# Reading a nanobody interface against a T9SS sorting domain

A lysine on one strand of the target reaches into a cluster of acidic, polar and hydrophobic nanobody side chains. The target is a T9SS type A sorting domain-containing protein from a Bacteroidota bacterium. All structures and outcomes here are computed, and none has been confirmed by experiment.

Target sequence: MVKIYPNPTHQNLTIEGDNLKTIRITDLLGREVFRKELQPKMSRQQIELPVLHSGVYLYTIHTINDTKSGKLLIE

Starting nanobody: DVQLVESGGGLVQPGGSLRLSCAASGDTIRDYLLGWYRQAPGKQRELVATITPKDSTYYADSVKGRFTISRDNAKNTVYLQMNSLRPEDTAVYYCNADNLRDPDGDGDYWGQGTLVTVSS

Predicted starting complex, target first:
């Protein structure tokens, strides 16, 4: 199970899960605003995002076996 | 479980107006990210408007200045006021409520849709 919080956030995210590979964040037009390779052996990782305009974004987290997607609100 | 029921769709002439309503049950929507999406035949579903728990609003460029999203927490309802309608606004409109605080991502709910047809 992959968890991502806090949501909403300003710049800081925590991602929890097994076998984490990547996180990708796009705006609503599908333009990538952030990508990071994750460390699969760390079940909890803290990520600092670039400064983004307030608004709704889409995240995609890949693990070795699975993909989790959702909405991220930047405020 | 949240259930969403849209209403207010119909046939309207270009330049006309409609107001869509989305009544929620099963939970209060005060802290949800709320939105309206639409899907025209043969096209992908696209965001139309969204409103945050803090009442910030975001609109697709194609509807800015013509559509207004709002909510009434006491009635557990979200609205879309659509003015100056155009044929390209023809679509099924879907209400969405997303509990962003659910770290498992299981708090994303959709209605069944209401058809809006804009034609002479």

Residues are numbered sequentially along each chain, not by an antibody scheme. The lysine is target Lys71, initially met by binder Leu33 in CDR1 and by Asn96, Asp98, Leu100 and Asp108 in CDR3. Every substitution is made in the binder, and each variant is compared with the working design, the best one up to that point.

## 1. Ser56Leu

Q: How would you characterise the predicted impact of Ser56Leu on the bound state?

A: The modelled bound state is stabilised. Ser56 in CDR2 has no steady partner, whereas leucine just reaches target Ser54. Elsewhere, binder Asp104 gains a salt bridge to target Lys3. The leucine contact is light, so the benefit may be partly indirect. Leu56 enters the working design.

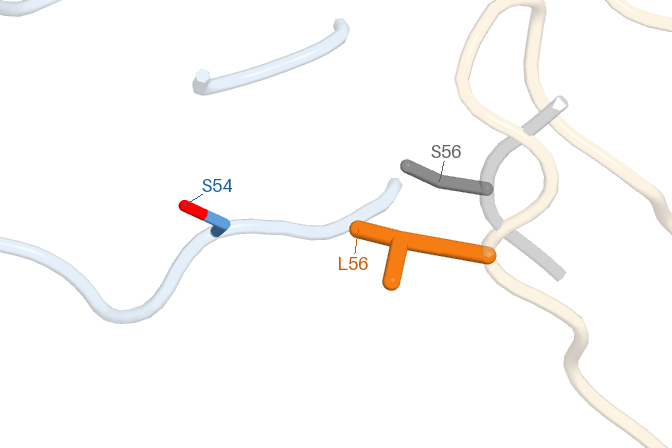
Ser56Leu beside target Ser54, with the old side chain gray, the new one orange and target residues blue. Dashes in these pictures mark polar contacts in a single prediction; the discussion ignores those that don't recur across predictions.

## 2. Asn96Lys

Q: After Asn96Lys, does predicted binding to the target go down?

A: Yes, it falls sharply. Asn96 in CDR3 hydrogen-bonds to target Lys71. Lysine replaces that bond with a positive charge next to another positive charge, so repulsion is the likely cause. Binder Asp104 also loses contact with target Met1. Asn96 stays.

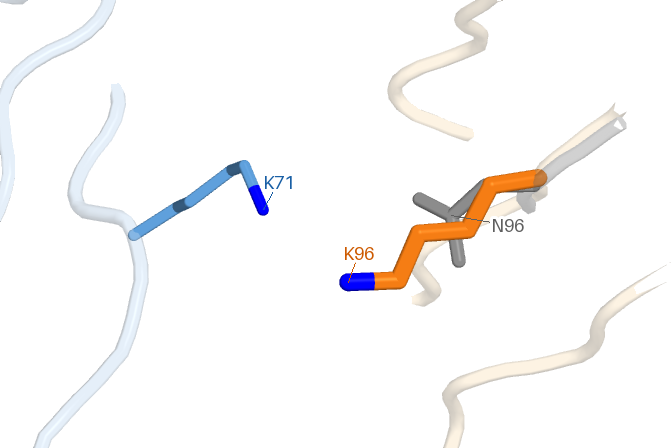
Asn96Lys beside target Lys71.

## 3. Pro103Gly

Q: Is predicted binding increased, decreased or unchanged by Pro103Gly?

A: Decreased. The proline ring in CDR3 rests against target Tyr5, while glycine instead makes a backbone hydrogen bond to target Tyr59. Binder Arg101 loses its backbone hydrogen bond with target Asn7, and binder Asp104 loses target Met1 and Lys3. These losses suggest that proline helps hold the loop in shape. Pro103 stays.

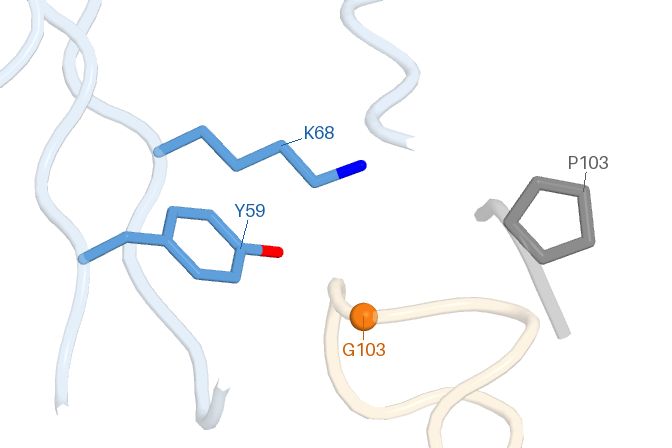
Pro103Gly near target Tyr59 and Lys68, with the old binder laid onto the new pose.

## 4. Leu100Val

Q: Could you check whether Leu100Val is expected to give the target a stronger partner than the working design?

A: Yes, a stronger partner is predicted. Leu100 in CDR3 lies against target Asn7, Lys71 and Leu73. The shorter valine keeps only Asn7 but adds a backbone hydrogen bond to it, while binder Asp104 loses target Met1. The smaller side chain may let the backbone settle closer, outweighing the lost packing. Val100 is carried forward.

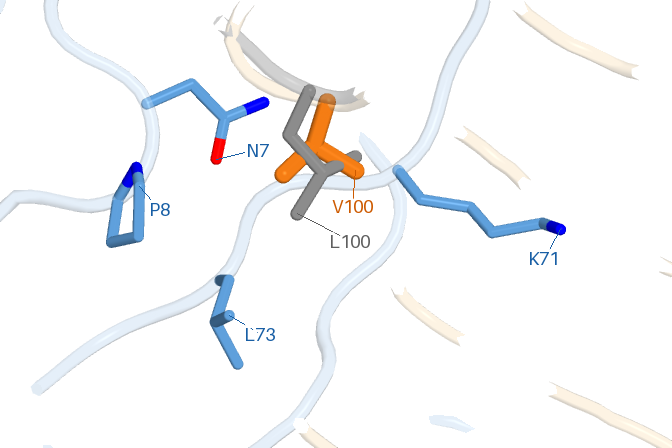
Leu100Val among target Asn7, Pro8, Lys71 and Leu73.

## 5. Arg101Asn

Q: Is Arg101Asn favourable or unfavourable for predicted binding?

A: Unfavourable. Arg101 in CDR3 leans on target Pro8 and shares a backbone hydrogen bond with target Asn7. Asparagine preserves the bond but no longer reaches Pro8, which may account for part of the loss. Arg101 stays.

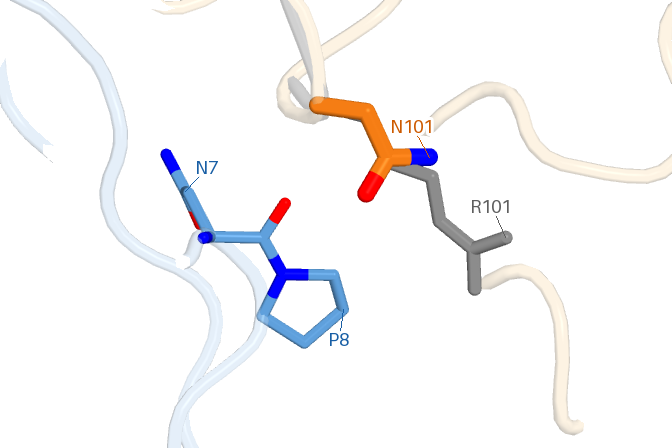
Arg101Asn beside target Asn7 and Pro8.

## 6. Lys54His and Pro103Phe

Q: What do Lys54His and Pro103Phe together do to the modelled bound state?

A: They greatly destabilise it. Binder Lys54 in CDR2 lies along target Glu75 and forms a salt bridge with it, whereas the mostly neutral histidine offers just a hydrogen bond. Phe103 keeps proline's contact with target Tyr5 and adds Lys3, but loses the backbone hydrogen bond with target Ile4. Either change could be costly, and the pair is not kept.

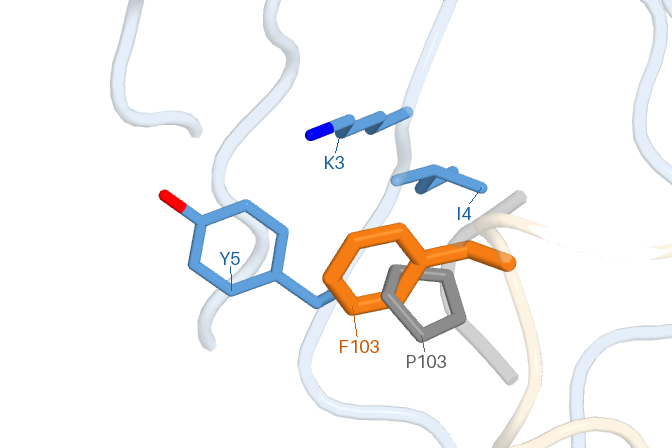
Pro103Phe beside target Lys3, Ile4 and Tyr5.

## 7. Leu33Asn and Leu56Ile

Q: Does predicted binding drop after Leu33Asn and Leu56Ile?

A: Yes, steeply, and the variant has no reliable modelled pose. In the working design, Leu33 nestles against target Val56 and Lys71, and binder Leu56 meets target Ser54. Polar asparagine plausibly suits valine and the lysine's hydrocarbon stem poorly, but the isoleucine may contribute too. Both leucines stay.

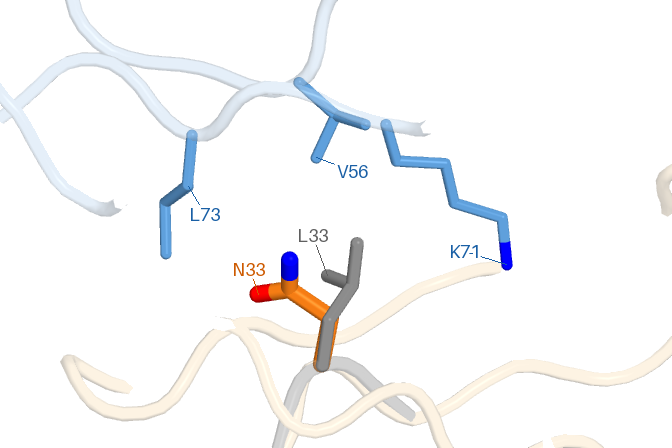
Leu33Asn near target Val56, Lys71 and Leu73, with the variant laid onto the earlier design's pose.

## 8. Leu33Asp and Arg101Gln

Q: Would you classify predicted binding with Leu33Asp and Arg101Gln as increased, decreased or unchanged?

A: Greatly decreased. The variant cannot be placed on the target with confidence, so its contacts are unknown. Aspartate could in principle attract target Lys71, but it would bring a charge against hydrophobic target Val56. Glutamine also replaces the arginine that meets target Asn7 and Pro8. Their effects cannot be separated, and neither is kept.

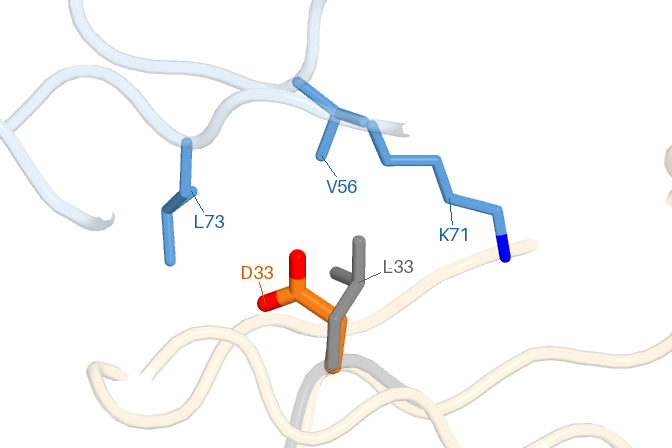
Leu33Asp near target Val56, Lys71 and Leu73, with the variant laid onto the earlier design's pose.

## 9. Arg101Leu

Q: Is Arg101Leu expected to give the target a stronger partner?

A: No, a much weaker one is predicted. Leucine only grazes target Asn7 and Pro8, giving up arginine's backbone hydrogen bond and close packing. Binder Pro53 in CDR2 also loses contact with target Leu73, which suggests that the disturbance spreads beyond CDR3. Arg101 stays.

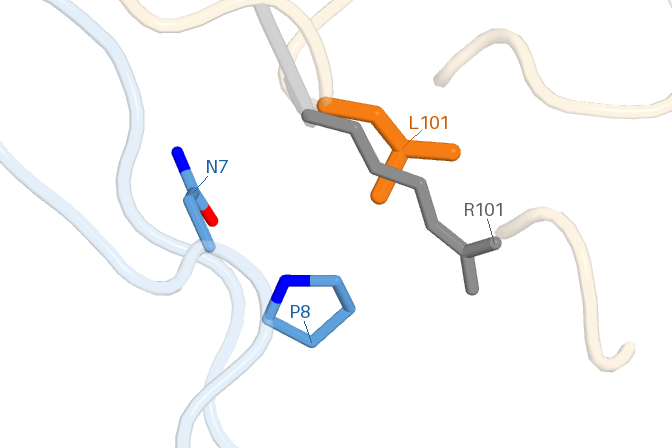
Arg101Leu beside target Asn7 and Pro8.

## 10. Lys54Ile

Q: Does the prediction rate Lys54Ile as favourable or unfavourable for binding?

A: Unfavourable. Isoleucine still touches target Glu75 but cannot form lysine's salt bridge. Histidine also lacks that bridge, and this single substitution gives clearer grounds for inferring that the positive charge matters. Lys54 stays.

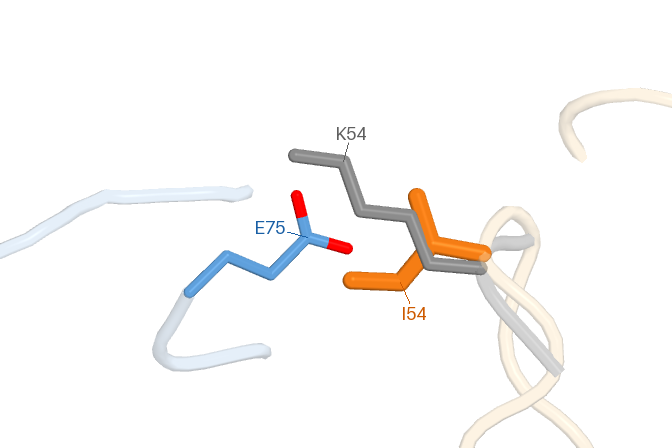
Lys54Ile beside target Glu75.

## 11. Leu33Asp and Val100Thr

Q: How do Leu33Asp and Val100Thr affect the predicted bound state?

A: It is strongly destabilised, and no dependable pose emerges. Threonine resembles valine in shape but brings a hydroxyl to the position beside target Asn7. Aspartate removes the leucine that covers target Val56 and Lys71. A polar residue at binder position 33 recurs in these uncertain complexes and is the likelier cause, though it never appears alone. Neither substitution is kept.

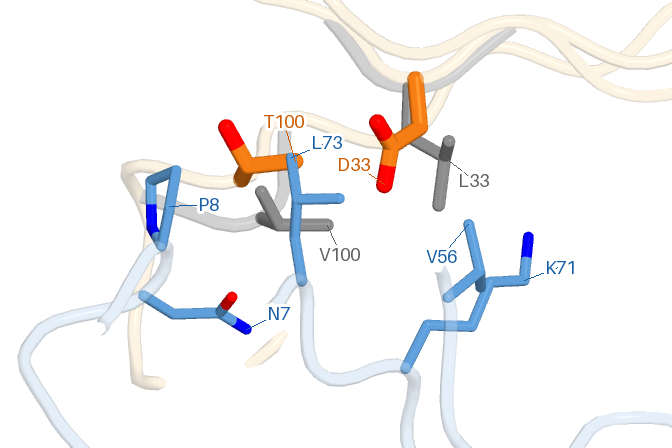
Val100Thr and Leu33Asp near target Asn7, Pro8, Val56, Lys71 and Leu73, with the variant laid onto the earlier design's pose.

## 12. Asp104Tyr and Asp108Glu

Q: With Asp104Tyr and Asp108Glu, does predicted binding go down?

A: No, it goes up. Both positions lie in CDR3. Tyr104 trades aspartate's salt bridge with target Lys3 for a hydrogen bond, lies against target Met1 and Lys3, and keeps the backbone hydrogen bond to target Lys68.

Asp108 only brushes target Lys71 in the working design, whereas the longer glutamate forms a salt bridge with it. Binder Asp106 also gains a salt bridge to target Lys68. Added packing and better charge pairing could both help, so neither substitution takes sole credit. Both are carried forward.

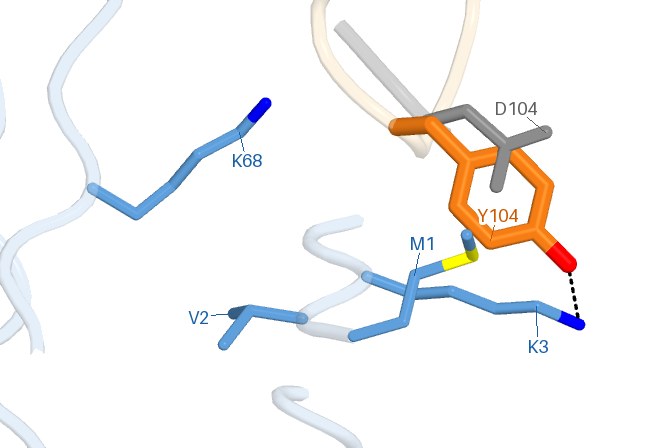
Asp104Tyr among target Met1, Val2, Lys3 and Lys68.

## 13. Tyr58Leu and Asp98Asn

Q: Do Tyr58Leu and Asp98Asn leave predicted binding increased, decreased or unchanged?

A: Decreased. Tyr58 in CDR2 covers target Leu28 and Gly55 and hydrogen-bonds to the backbone of target Ser54, while leucine meets target Val56 instead. Neutral Asn98 loses aspartate's salt bridge and scarcely reaches target Lys71. Binder Pro103 gains contact with target Lys3, evidently without compensating. Either loss could explain the result, and the pair is dropped.

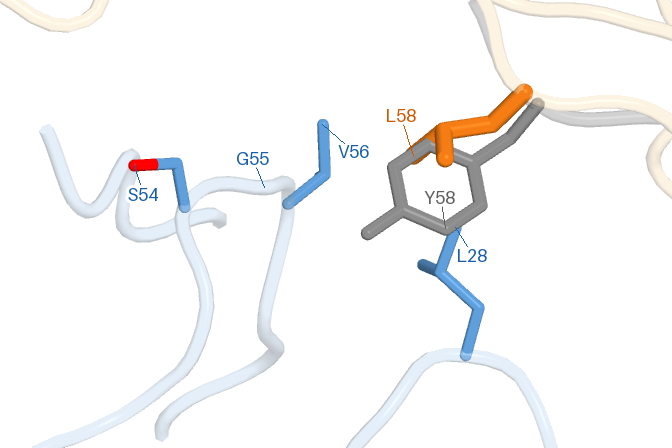
Tyr58Leu among target Leu28, Ser54, Gly55 and Val56.

## 14. Asn96Tyr and Arg101Trp

Q: Could Asn96Tyr and Arg101Trp give the target a stronger predicted partner than the working design?

A: No, a far weaker one. Tyr96 presses against target Lys71 without asparagine's hydrogen bond. Trp101 makes a backbone hydrogen bond with target Asn7 but loses arginine's contact with Pro8. Although binder Pro103 gains target Lys3, the salt bridges from binder Asp98 to target Lys71 and from binder Asp106 to target Lys68 disappear. The bulky rings may displace the loop, and neither is kept.

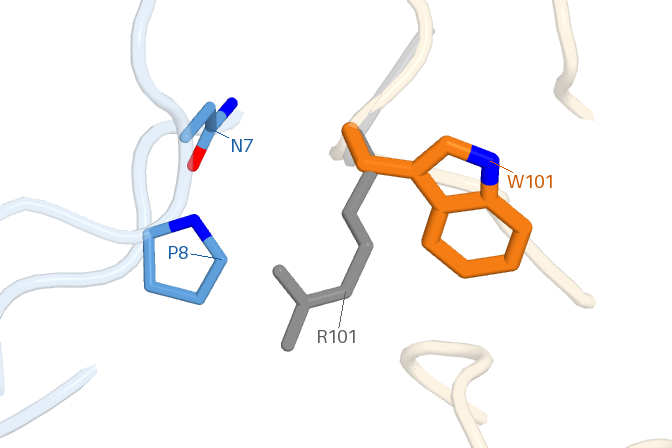
Arg101Trp beside target Asn7 and Pro8.

## 15. Arg101Phe

Q: Is Arg101Phe predicted to be favourable or unfavourable for binding?

A: Strongly unfavourable. Phenylalanine rests on target Pro8 as arginine does, so that contact alone cannot explain the preference for arginine. Elsewhere, binder Leu56 loses target Ser54, and binder Asp106 loses its salt bridge to target Lys68. Arginine may help position the loop, but the local contacts do not show how. Arg101 stays.

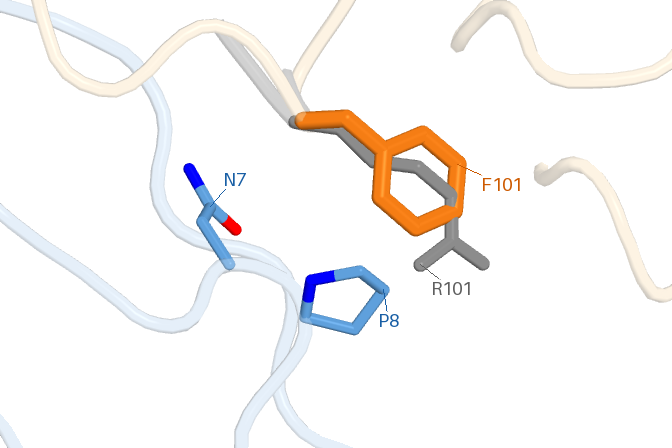
Arg101Phe beside target Asn7 and Pro8.

## 16. Tyr104Phe

Q: How would you describe the impact of Tyr104Phe on the modelled bound state?

A: It is essentially unaltered. Without the hydroxyl, the hydrogen bond to target Lys3 goes, but the ring still lies against target Met1 and Lys3, and the backbone bond to target Lys68 remains. The hydroxyl therefore seems dispensable. The working design keeps Tyr104.

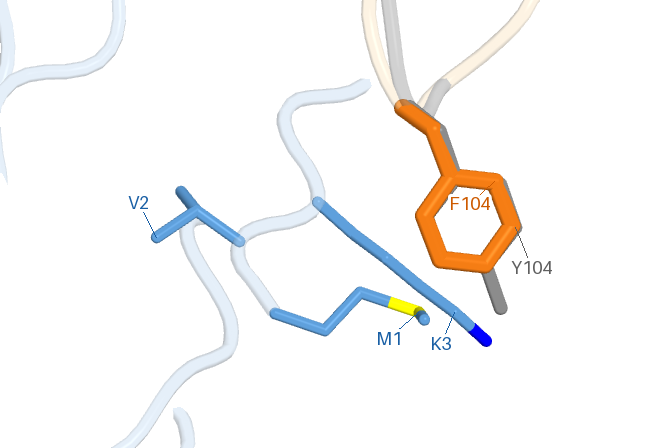
Tyr104Phe beside target Met1, Val2 and Lys3.

## The resulting design

The best design overall is variant 12, which carries Ser56Leu, Leu100Val, Asp104Tyr and Asp108Glu. It is predicted to bind far better than the starting nanobody, and its interface is modelled with confidence.

Final sequence: DVQLVESGGGLVQPGGSLRLSCAASGDTIRDYLLGWYRQAPGKQRELVATITPKDLTYYADSVKGRFTISRDNAKNTVYLQMNSLRPEDTAVYYCNADNVRDPYGDGEYWGQGTLVTVSS

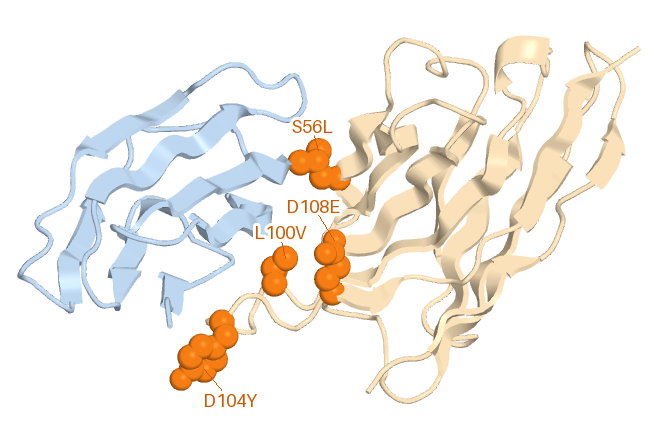
The whole final complex, with the target pale blue, the binder pale orange and side chains that differ from the start shown as orange spheres.

## What this target wants from a binder

The predictions favour complementary charges. Target Lys71 is met by acidic binder Asp98 and Glu108 and by hydrogen-bonding Asn96. Target Lys68 pairs with binder Asp106, and target Glu75 with binder Lys54.

They also favour hydrophobic and aromatic cover nearby: binder Leu33 against target Val56 and Lys71, Tyr58 over target Leu28 and Gly55, and Leu56 beside target Ser54. Binder Leu47, Thr52 and Pro53 add contacts with target Leu28 or Leu73, but their preferences are untested.

Along the target's N-terminal stretch, the favoured CDR3 has compact valine at position 100, arginine at 101, proline at 103 and an aromatic ring at 104, where tyrosine and phenylalanine serve about equally.

The predictions argue against placing a positive charge at binder position 96, removing the one at 54, or replacing Arg101 or Pro103. On evidence from paired substitutions only, they also discourage polar residues at position 33, bulk at 96, and giving up Tyr58 together with the charge of Asp98.